# Side-chain changes in a minibinder against a nuclear transport factor 2 family protein

The target was a nuclear transport factor 2 family protein from a Chloroflexota bacterium.

Target sequence: MKRSATDEESIRGVATAYLESWLDGDGERMRGALHPDLAKRGLDYADGRPSGVHHLTADYMGRSAAKGPRPQFARTCEVTVLDIADNIASVKVMSEPFVDYLHLAKLEGRWSIVNVLYEDREPAN

Starting binder sequence: SARERYFETKREIRERGLQEELYERLAERFPEAVAELSGLSADALVTLMLQLNLDEVYRIAAEVLAQ

A model of the two together, with the target as the first chain:
């Protein structure tokens, strides 16, 4: 068994892969960042306000990334590790189009994303 | 720019409550893509379609906004 990096370094790498794979159209890298049982939720809007929650799966995220790159978005990817326990972690990822809150788990020595809650954001001037 | 059209179009569709109209137009033009998104709200679906940066999606959105 090989240990290559600290847990924090591995967690940051997984969070970065999640966003970059989407920007790059890399479905395999997206699936590699996600646990197969991922629960991802985001906000729906009505009348200009949040009004509901939609659900996305790991399989959807892999297929969505693979539909092609999204070079129209800046590649900014601000990862903030909020807390690390022994085998779970909480991370915030800010990109141009999104704020993502992630929960990661370490299973058999490997970190992956098991929950996401995200919302759209507007770019700052 | 492509970046600006995403944010501007999304904002205008949401502010004017045109998600269902745009959804219906996208379902006519891209039935397979919309079928992959079945079960999502119109807001989530149209937003995800705008993120693909396809020129035809934006042409349709512009027609909806022009009405």
């Amino acid at each position: 068994m090989k240990r290559s990096a600290t847990d924090e370094e591995s967690i940051r790498g997984v969070a970065t892969a999640y966003l970059e794979s989407w920007l790059d159209g890399d479905g395999e890298r997206m699936r590699g960042a996600l646990h197969p049982d991922l629960a991802k939720r985001g906000l729906d809007y009505a009348d200009g306000r949040p009004s509901g929650v939609h659900h996305l799966t790991a399989d959807y995220m892999g297929r969505s990334a693979a539909k092609g790159p999204r070079p129209q978005f800046a590649r900014t990817c601000e990862v903030t590790v909020l807390d690390i326990a022994d085998n779970i972690a909480s991370v915030k990822v800010m990109s141009e189009p999104f704020v993502d809150y992630l929960h990661l788990a370490k299973l058999e020595g490997r970190w992956s994303i098991v929950n996401v809650l995200y919302e759209d954001r507007e770019p700052a001037n | 720019s492509a970046r600006e059209r995403y944010f501007e179009t999304k904002r205008e569709i949401r502010e004017r409550g045109l998600q269902e109209e745009l959804y219906e137009r996208l379902a006519e033009r891209f039935p397979e893509a919309v079928a992959e998104l079945s079960g999502l709200s119109a807001d989530a679906l149209v937003t995800l379609m705008l993120q693909l940066n396809l020129d035809e999606v934006y042409r349709i959105a512009a027609e909806v906004l022009a009405q």

All structures and outcomes here are predictions from computed models of the interface, not measurements.

## Trial 1: F7K

F7K, in the binder's first helix, ranked far lower than the starting design. The phenylalanine had rested against target F73, E96, P97 and P123, whereas lysine kept only P123. Binder R3 also lost target P123, and binder R11 its salt bridge to target E122. Despite the acidic neighbours, a flexible cation was apparently a poor substitute for a ring.

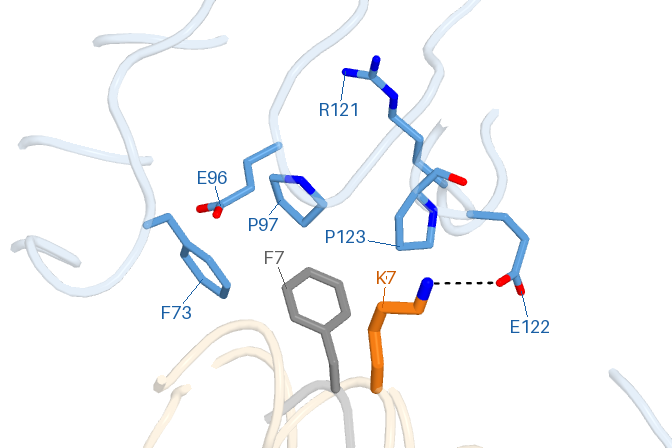
F7K, with the old side chain gray, the new one orange, and target F73, E96, P97, R121, E122 and P123 blue. In every panel, a dashed line is a polar contact in that particular model; only those that persist from model to model count as bonds in the text.

## Trial 2: T47I

Predicted affinity rose with T47I, in helix 4, and this design became the running best. Both side chains only grazed target D120, so the local contacts did not explain the gain. Elsewhere, binder K10 gained a hydrogen bond to the backbone of target R121, while binder R3 and R11 lost their links to target P123 and E122, respectively.

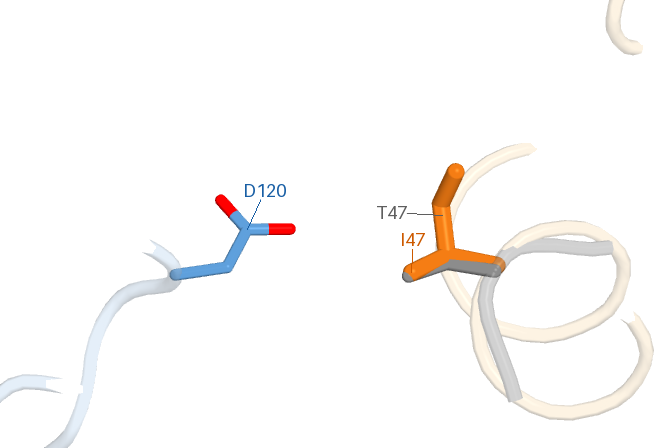
T47I beside target D120.

## Trial 3: F7V

F7V scored far below the running best. Valine held on to target P123 but gave up F73 and E96, and binder K10 lost its bond to the target backbone. Being hydrophobic seemed insufficient here, probably because a short, branched side chain cannot cover the surface that a ring does.

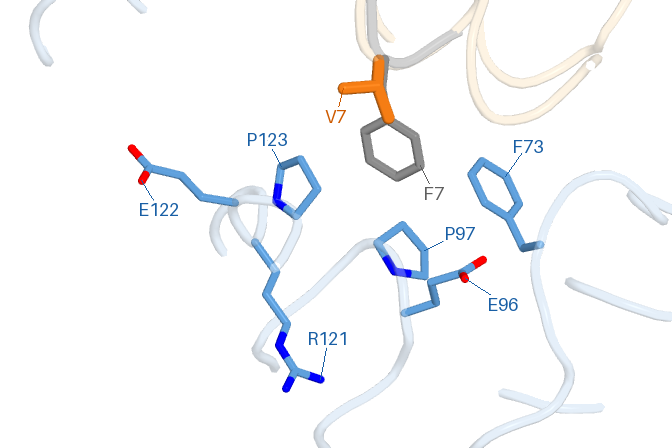
F7V among target F73, E96, P97 and P123.

## Trial 4: E36A/S41T

With E36A/S41T, predicted affinity fell sharply. Binder E36, in helix 3, had formed salt bridges with target R63 and K67, while alanine hardly reached R63. Threonine at loop position 41 preserved the serine's hydrogen bond to target D44 and added some packing. The lost charge pairing looked the likelier cause, though the changes were not separated.

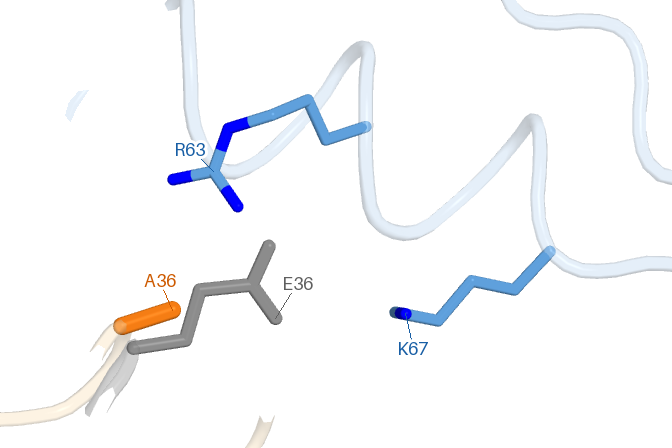
E36A opposite target R63 and K67.

## Trial 5: E36V

The E36V variant was expected to be a weaker binder than the running best. Valine merely brushed target R63, and the salt bridges to R63 and K67 disappeared again. Binder K10 also parted from target D120. The result supported the idea that this basic face of the target helix prefers an acidic partner.

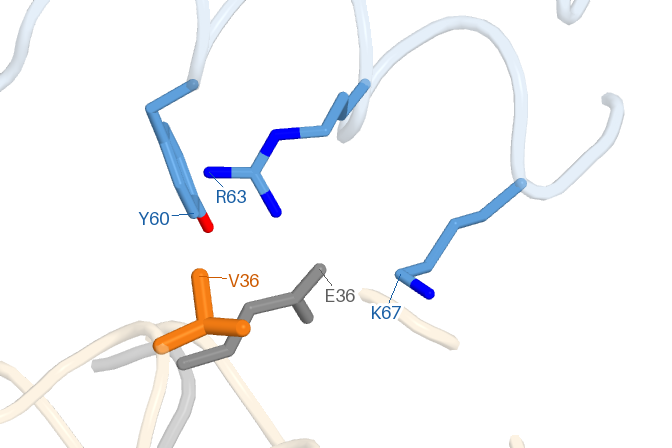
E36V near target Y60, R63 and K67.

## Trial 6: R3V/Q51D

R3V/Q51D ranked about level with the running best and was not kept. In helix 1, valine traded the arginine's salt bridge to target E96 for contact with F73. In helix 4, aspartate retained target W22, exchanged F98 for F73, paired with R70, and hydrogen-bonded through its own backbone to R70 and Q72. Gains and losses may have cancelled.

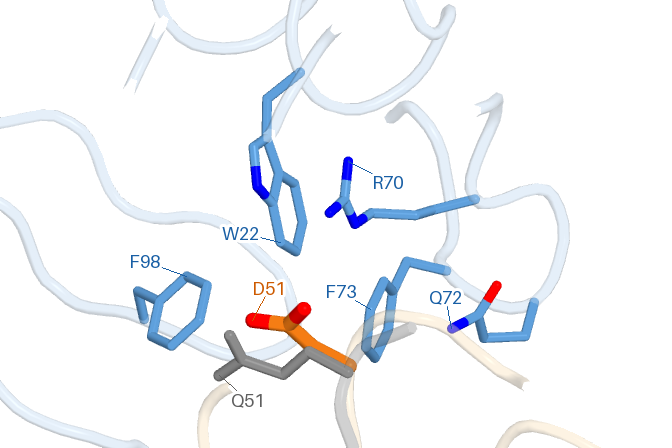
Q51D with target W22, R70, Q72, F73 and F98.

## Trial 7: Y6M

For Y6M, in helix 1, predicted affinity was much lower. Tyrosine and methionine both lay against target F73, so no lost contact accounted for the drop. A rigid aromatic ring may simply fit that phenylalanine better than a flexible thioether does.

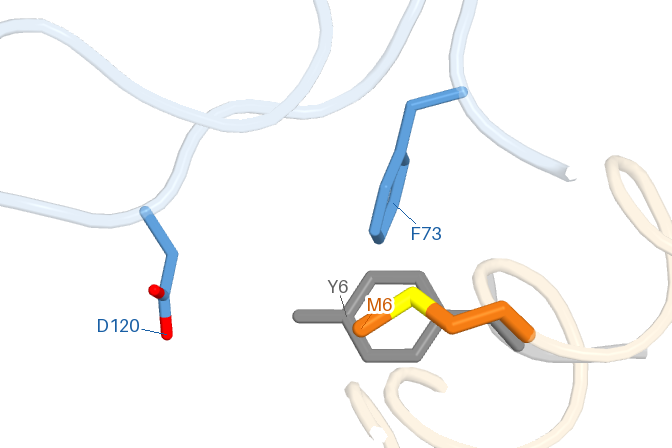
Y6M alongside target F73 and D120.

## Trial 8: Q51E

Q51E left predicted affinity essentially unchanged, and glutamine stayed. Glutamate maintained the packing against target W22 and F98, and its backbone made hydrogen bonds to target R70 and Q72. It also put a negative charge near target D120, which may have offset any benefit.

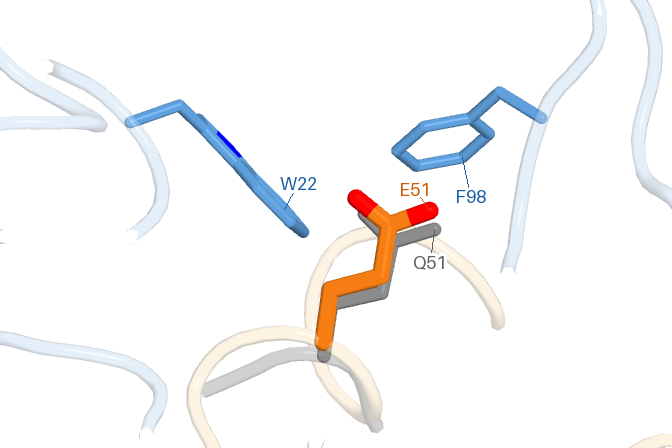
Q51E next to target W22 and F98.

## Trial 9: F7Y

F7Y scored above the running best and was carried forward with T47I. Tyrosine still leaned on target E96 and P123 and added a hydrogen bond to E96, although contact with target F73 was absent from this model. Unlike lysine or valine, it preserved the ring, and its hydroxyl plausibly suited a patch that is both nonpolar and acidic.

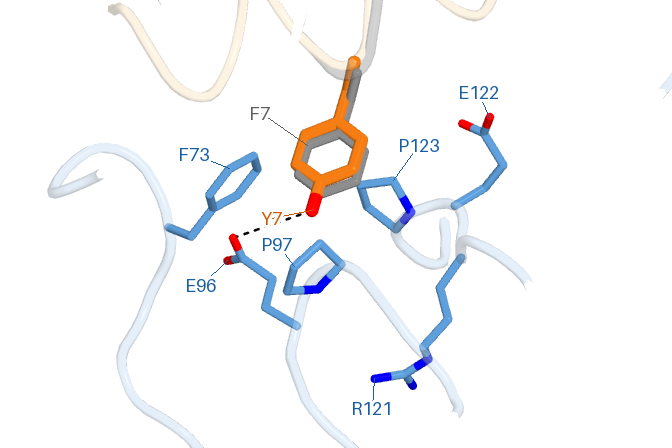
F7Y surrounded by target F73, E96, P97, E122 and P123.

## Trial 10: L48F/L52N

The helix 4 pair L48F/L52N ranked higher, and both changes joined the running best. Binder L48 had only skimmed target L56, Y60 and Y118, whereas phenylalanine settled against H54, L56 and Y60. At position 52, leucine's contact with target K67 gave way to an asparagine hydrogen bond to target R70, which the backbone of binder Q51 also engaged. Fuller packing, new polar bonds or both could have outweighed the salt bridge lost between binder E36 and target R63.

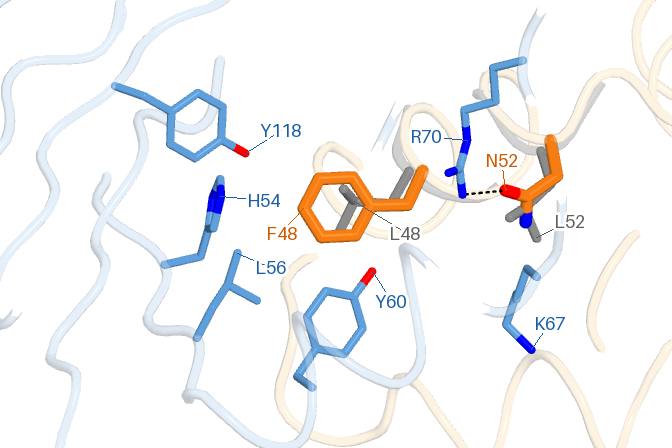
L48F/L52N with target H54, L56, Y60, K67, R70 and Y118.

## Trial 11: R14K/F48A

Predicted affinity fell steeply with R14K/F48A. Binder R14, in helix 1, had lain against target Y45 and formed a salt bridge with D120, while lysine made only glancing contact with target E122. A positive charge alone thus did not reproduce the arginine's contacts. Alanine at 48 abandoned target H54, L56 and Y60, and either loss could have been costly.

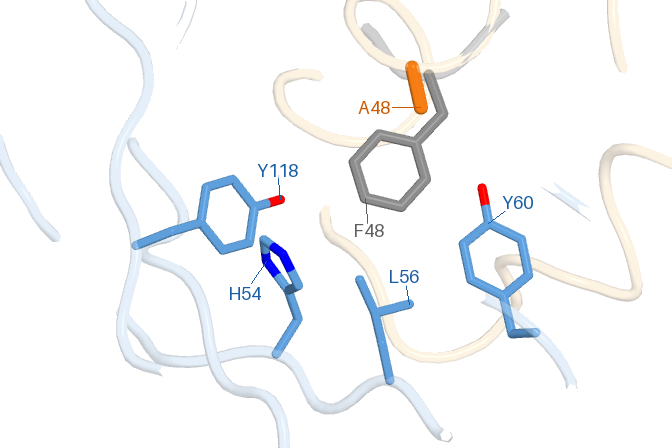
F48A facing target H54, L56, Y60 and Y118.

## Trial 12: R3N/S41Y

R3N/S41Y scored about the same as the running best and was not adopted. Asparagine replaced the arginine's packing and salt bridge with hydrogen bonds to target E96 and the backbone of Q72. Tyrosine at 41 rested against target D44 without the serine's hydrogen bond. Both positions seemed to allow some latitude, even though binder Y7 lost its bond to target E96.

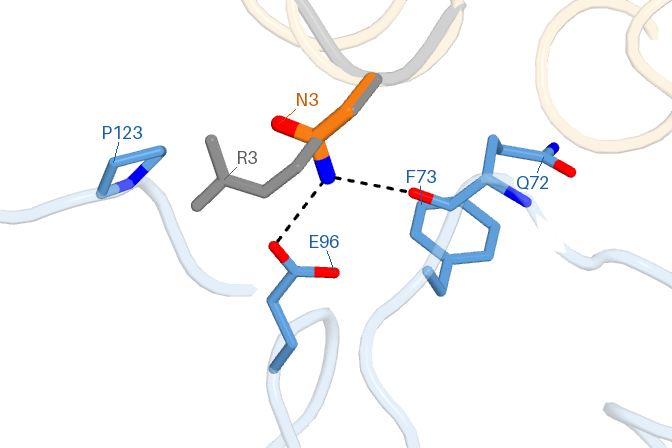
R3N near target Q72, F73, E96 and P123.

## Trial 13: K10E/L40H

K10E/L40H ranked far lower. The variant could not be placed reliably on the target, so its contacts were unknown. Previously, binder K10 had paired with target D120 and E122 and bonded to the backbone of R121, while the binder's loop residue L40 had nestled against target H54 and L56. Charge reversal beside those acids was a plausible culprit, but the more polar histidine may also have contributed.

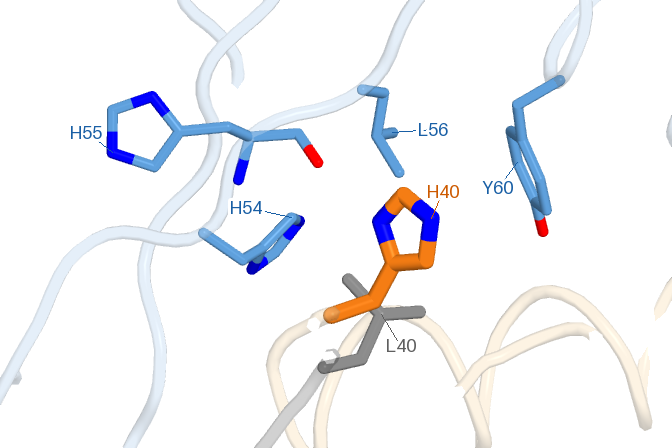
L40H, with the variant laid onto the earlier design's pose, beside target H54, H55, L56 and Y60.

## Trial 14: A44G/F48L

A44G/F48L was expected to bind more weakly than the running best. Glycine removed the methyl group that had touched target H54, though its backbone bonded to target D44. Returning to leucine at 48 kept target L56 but surrendered H54 and Y60. Thinner packing probably mattered, and glycine may also have loosened helix 4.

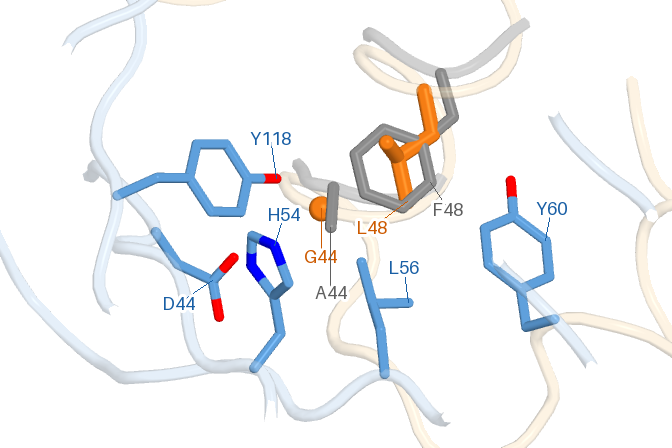
A44G/F48L with target D44, H54, L56, Y60 and Y118.

## Trial 15: R3K/R14F

The R3K/R14F design scored far below the running best. Lysine at 3 conserved the salt bridge to target E96 and picked up Q72. Phenylalanine at 14 found no stable partner in place of target Y45 and D120, and binder K10 lost its bonds to target D120 and R121. That pattern pointed toward position 14, without isolating it.

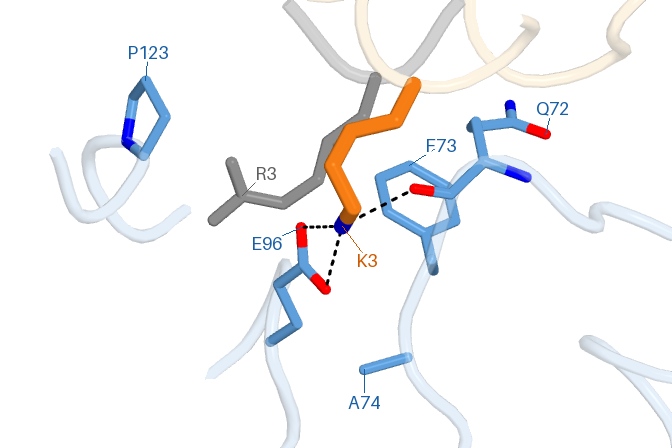
R3K among target Q72, F73, A74, E96 and P123.

## Trial 16: R14I/Q51L

With R14I/Q51L, predicted affinity was far lower. Leucine at 51 reproduced the glutamine's contacts and added target F73. Isoleucine at 14, however, made no lasting contact, and binder K10 again let go of target D120 and R121. Arginine at 14 may both grip the target and help hold the nearby lysine in place.

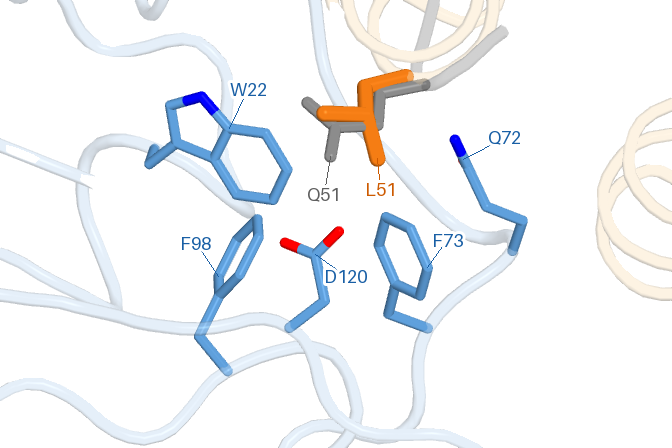
Q51L with target W22, Q72, F73, F98 and D120.

## Trial 17: A2V/N53Q

A2V/N53Q ranked lower than the running best. Binder position 2 scarcely reached target Q72 with either side chain. Glutamine at loop position 53 kept the asparagine's contact with that same residue and even added a hydrogen bond. These contacts did not explain the decline.

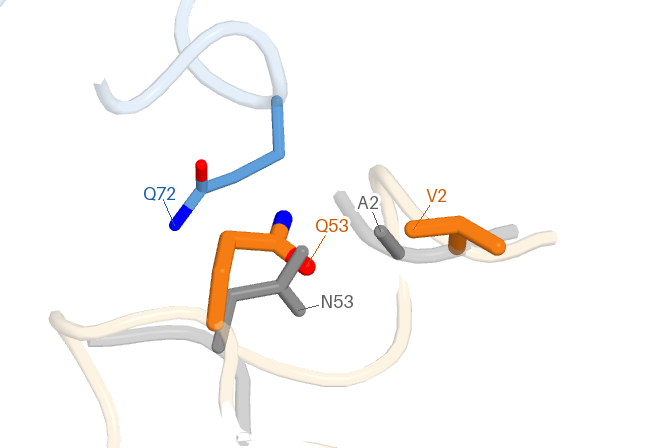
A2V/N53Q around target Q72.

## Trial 18: L37D/D43M

Predicted affinity fell with L37D/D43M. Aspartate at 37, in helix 3, stayed against target Y60 and added a hydrogen bond to it. Methionine at 43 removed a like-charge pairing with target D44, but also lost the aspartate's packing and its bond to the backbone of target Y45. Binder R14 and Q19 lost their hold on Y45 too. The apparently awkward acid may have supported a network worth more than the repulsion cost.

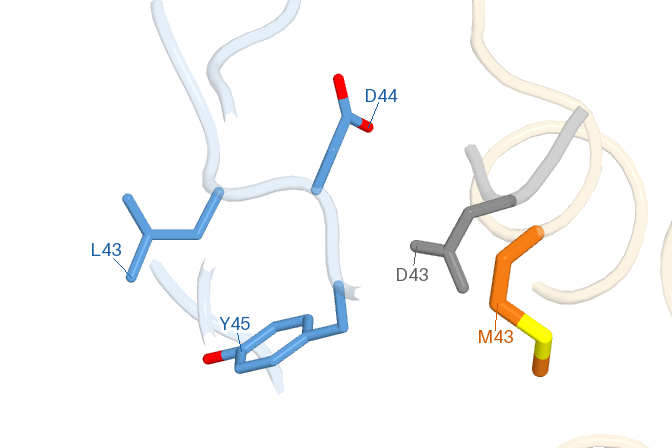
D43M beside target L43, D44 and Y45.

## Trial 19: R3Y/S41Y

R3Y/S41Y was expected to be a much weaker binder. Tyrosine at 3 still touched target E96 and P123 but could form no salt bridge. Tyrosine at 41 spread over target D44, S51 and G52, without the serine's hydrogen bond. Since S41Y had been tolerated alongside R3N, the difference implicated tyrosine at 3, at least in this pairing. Charge loss alone was an unlikely reason, as the valine and asparagine variants had held level. The bulky ring may have disturbed binder Y7, which lost contact with target F73 as well as its bond to E96.

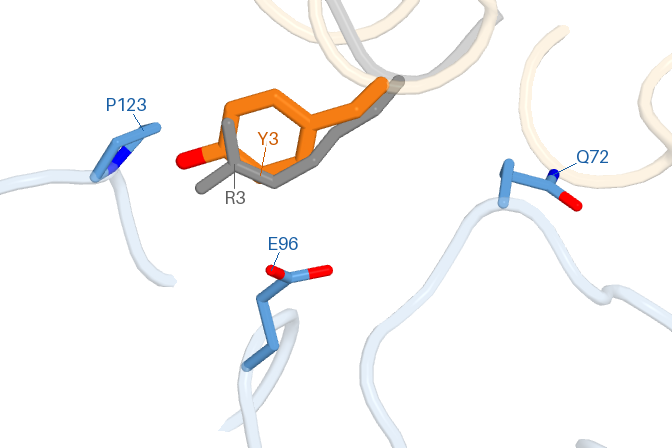
R3Y near target Q72, E96 and P123.

## The best design and what the target wants

The overall best design came from trial 10. It carried T47I/F7Y/L48F/L52N and ranked far higher than the start, with a confidently predicted interface.

Final binder sequence: SARERYYETKREIRERGLQEELYERLAERFPEAVAELSGLSADALVIFMLQNNLDEVYRIAAEVLAQ

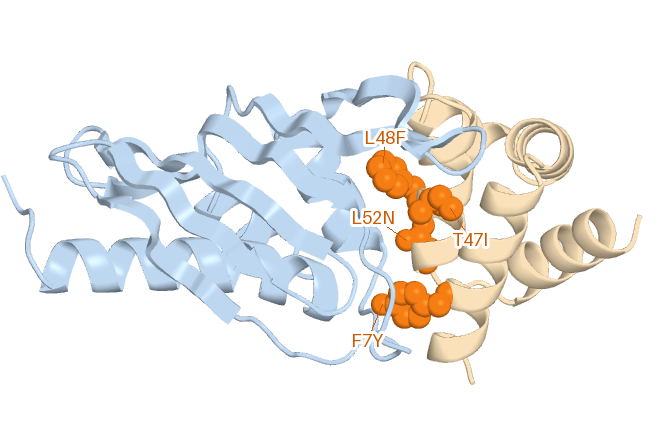
The whole final complex, with the target pale blue, the binder pale orange, and side chains that differ from the start as orange spheres.

On binder helix 1, the predictions favored aromatics followed by basic residues: tyrosine at 6 against target F73, tyrosine at 7 against target E96 and P123, lysine at 10 beside target D120 and E122, and arginine at 14 spanning target Y45 and D120. They also favored glutamate at 36, facing target R63 and K67, and isoleucine at 47, for no clear contact reason.

The target's H54, L56 and Y60 surface appeared to want hydrophobic cover, supplied by binder L37, L40, A44 and F48. Polar contacts came from binder D43 at the backbone of target Y45 and binder N52 at target R70. Support for these positions, as for 10 and 14, came only from paired changes.

Binder positions 3, 41 and 51 accepted some alternatives without predicted gain. The changes to avoid, by these predictions, were removing the rings at 6 or 7, neutralizing 36 and, less certainly, replacing R14 or D43, reversing the charge at 10, shrinking 48, or putting a bulky ring at 3.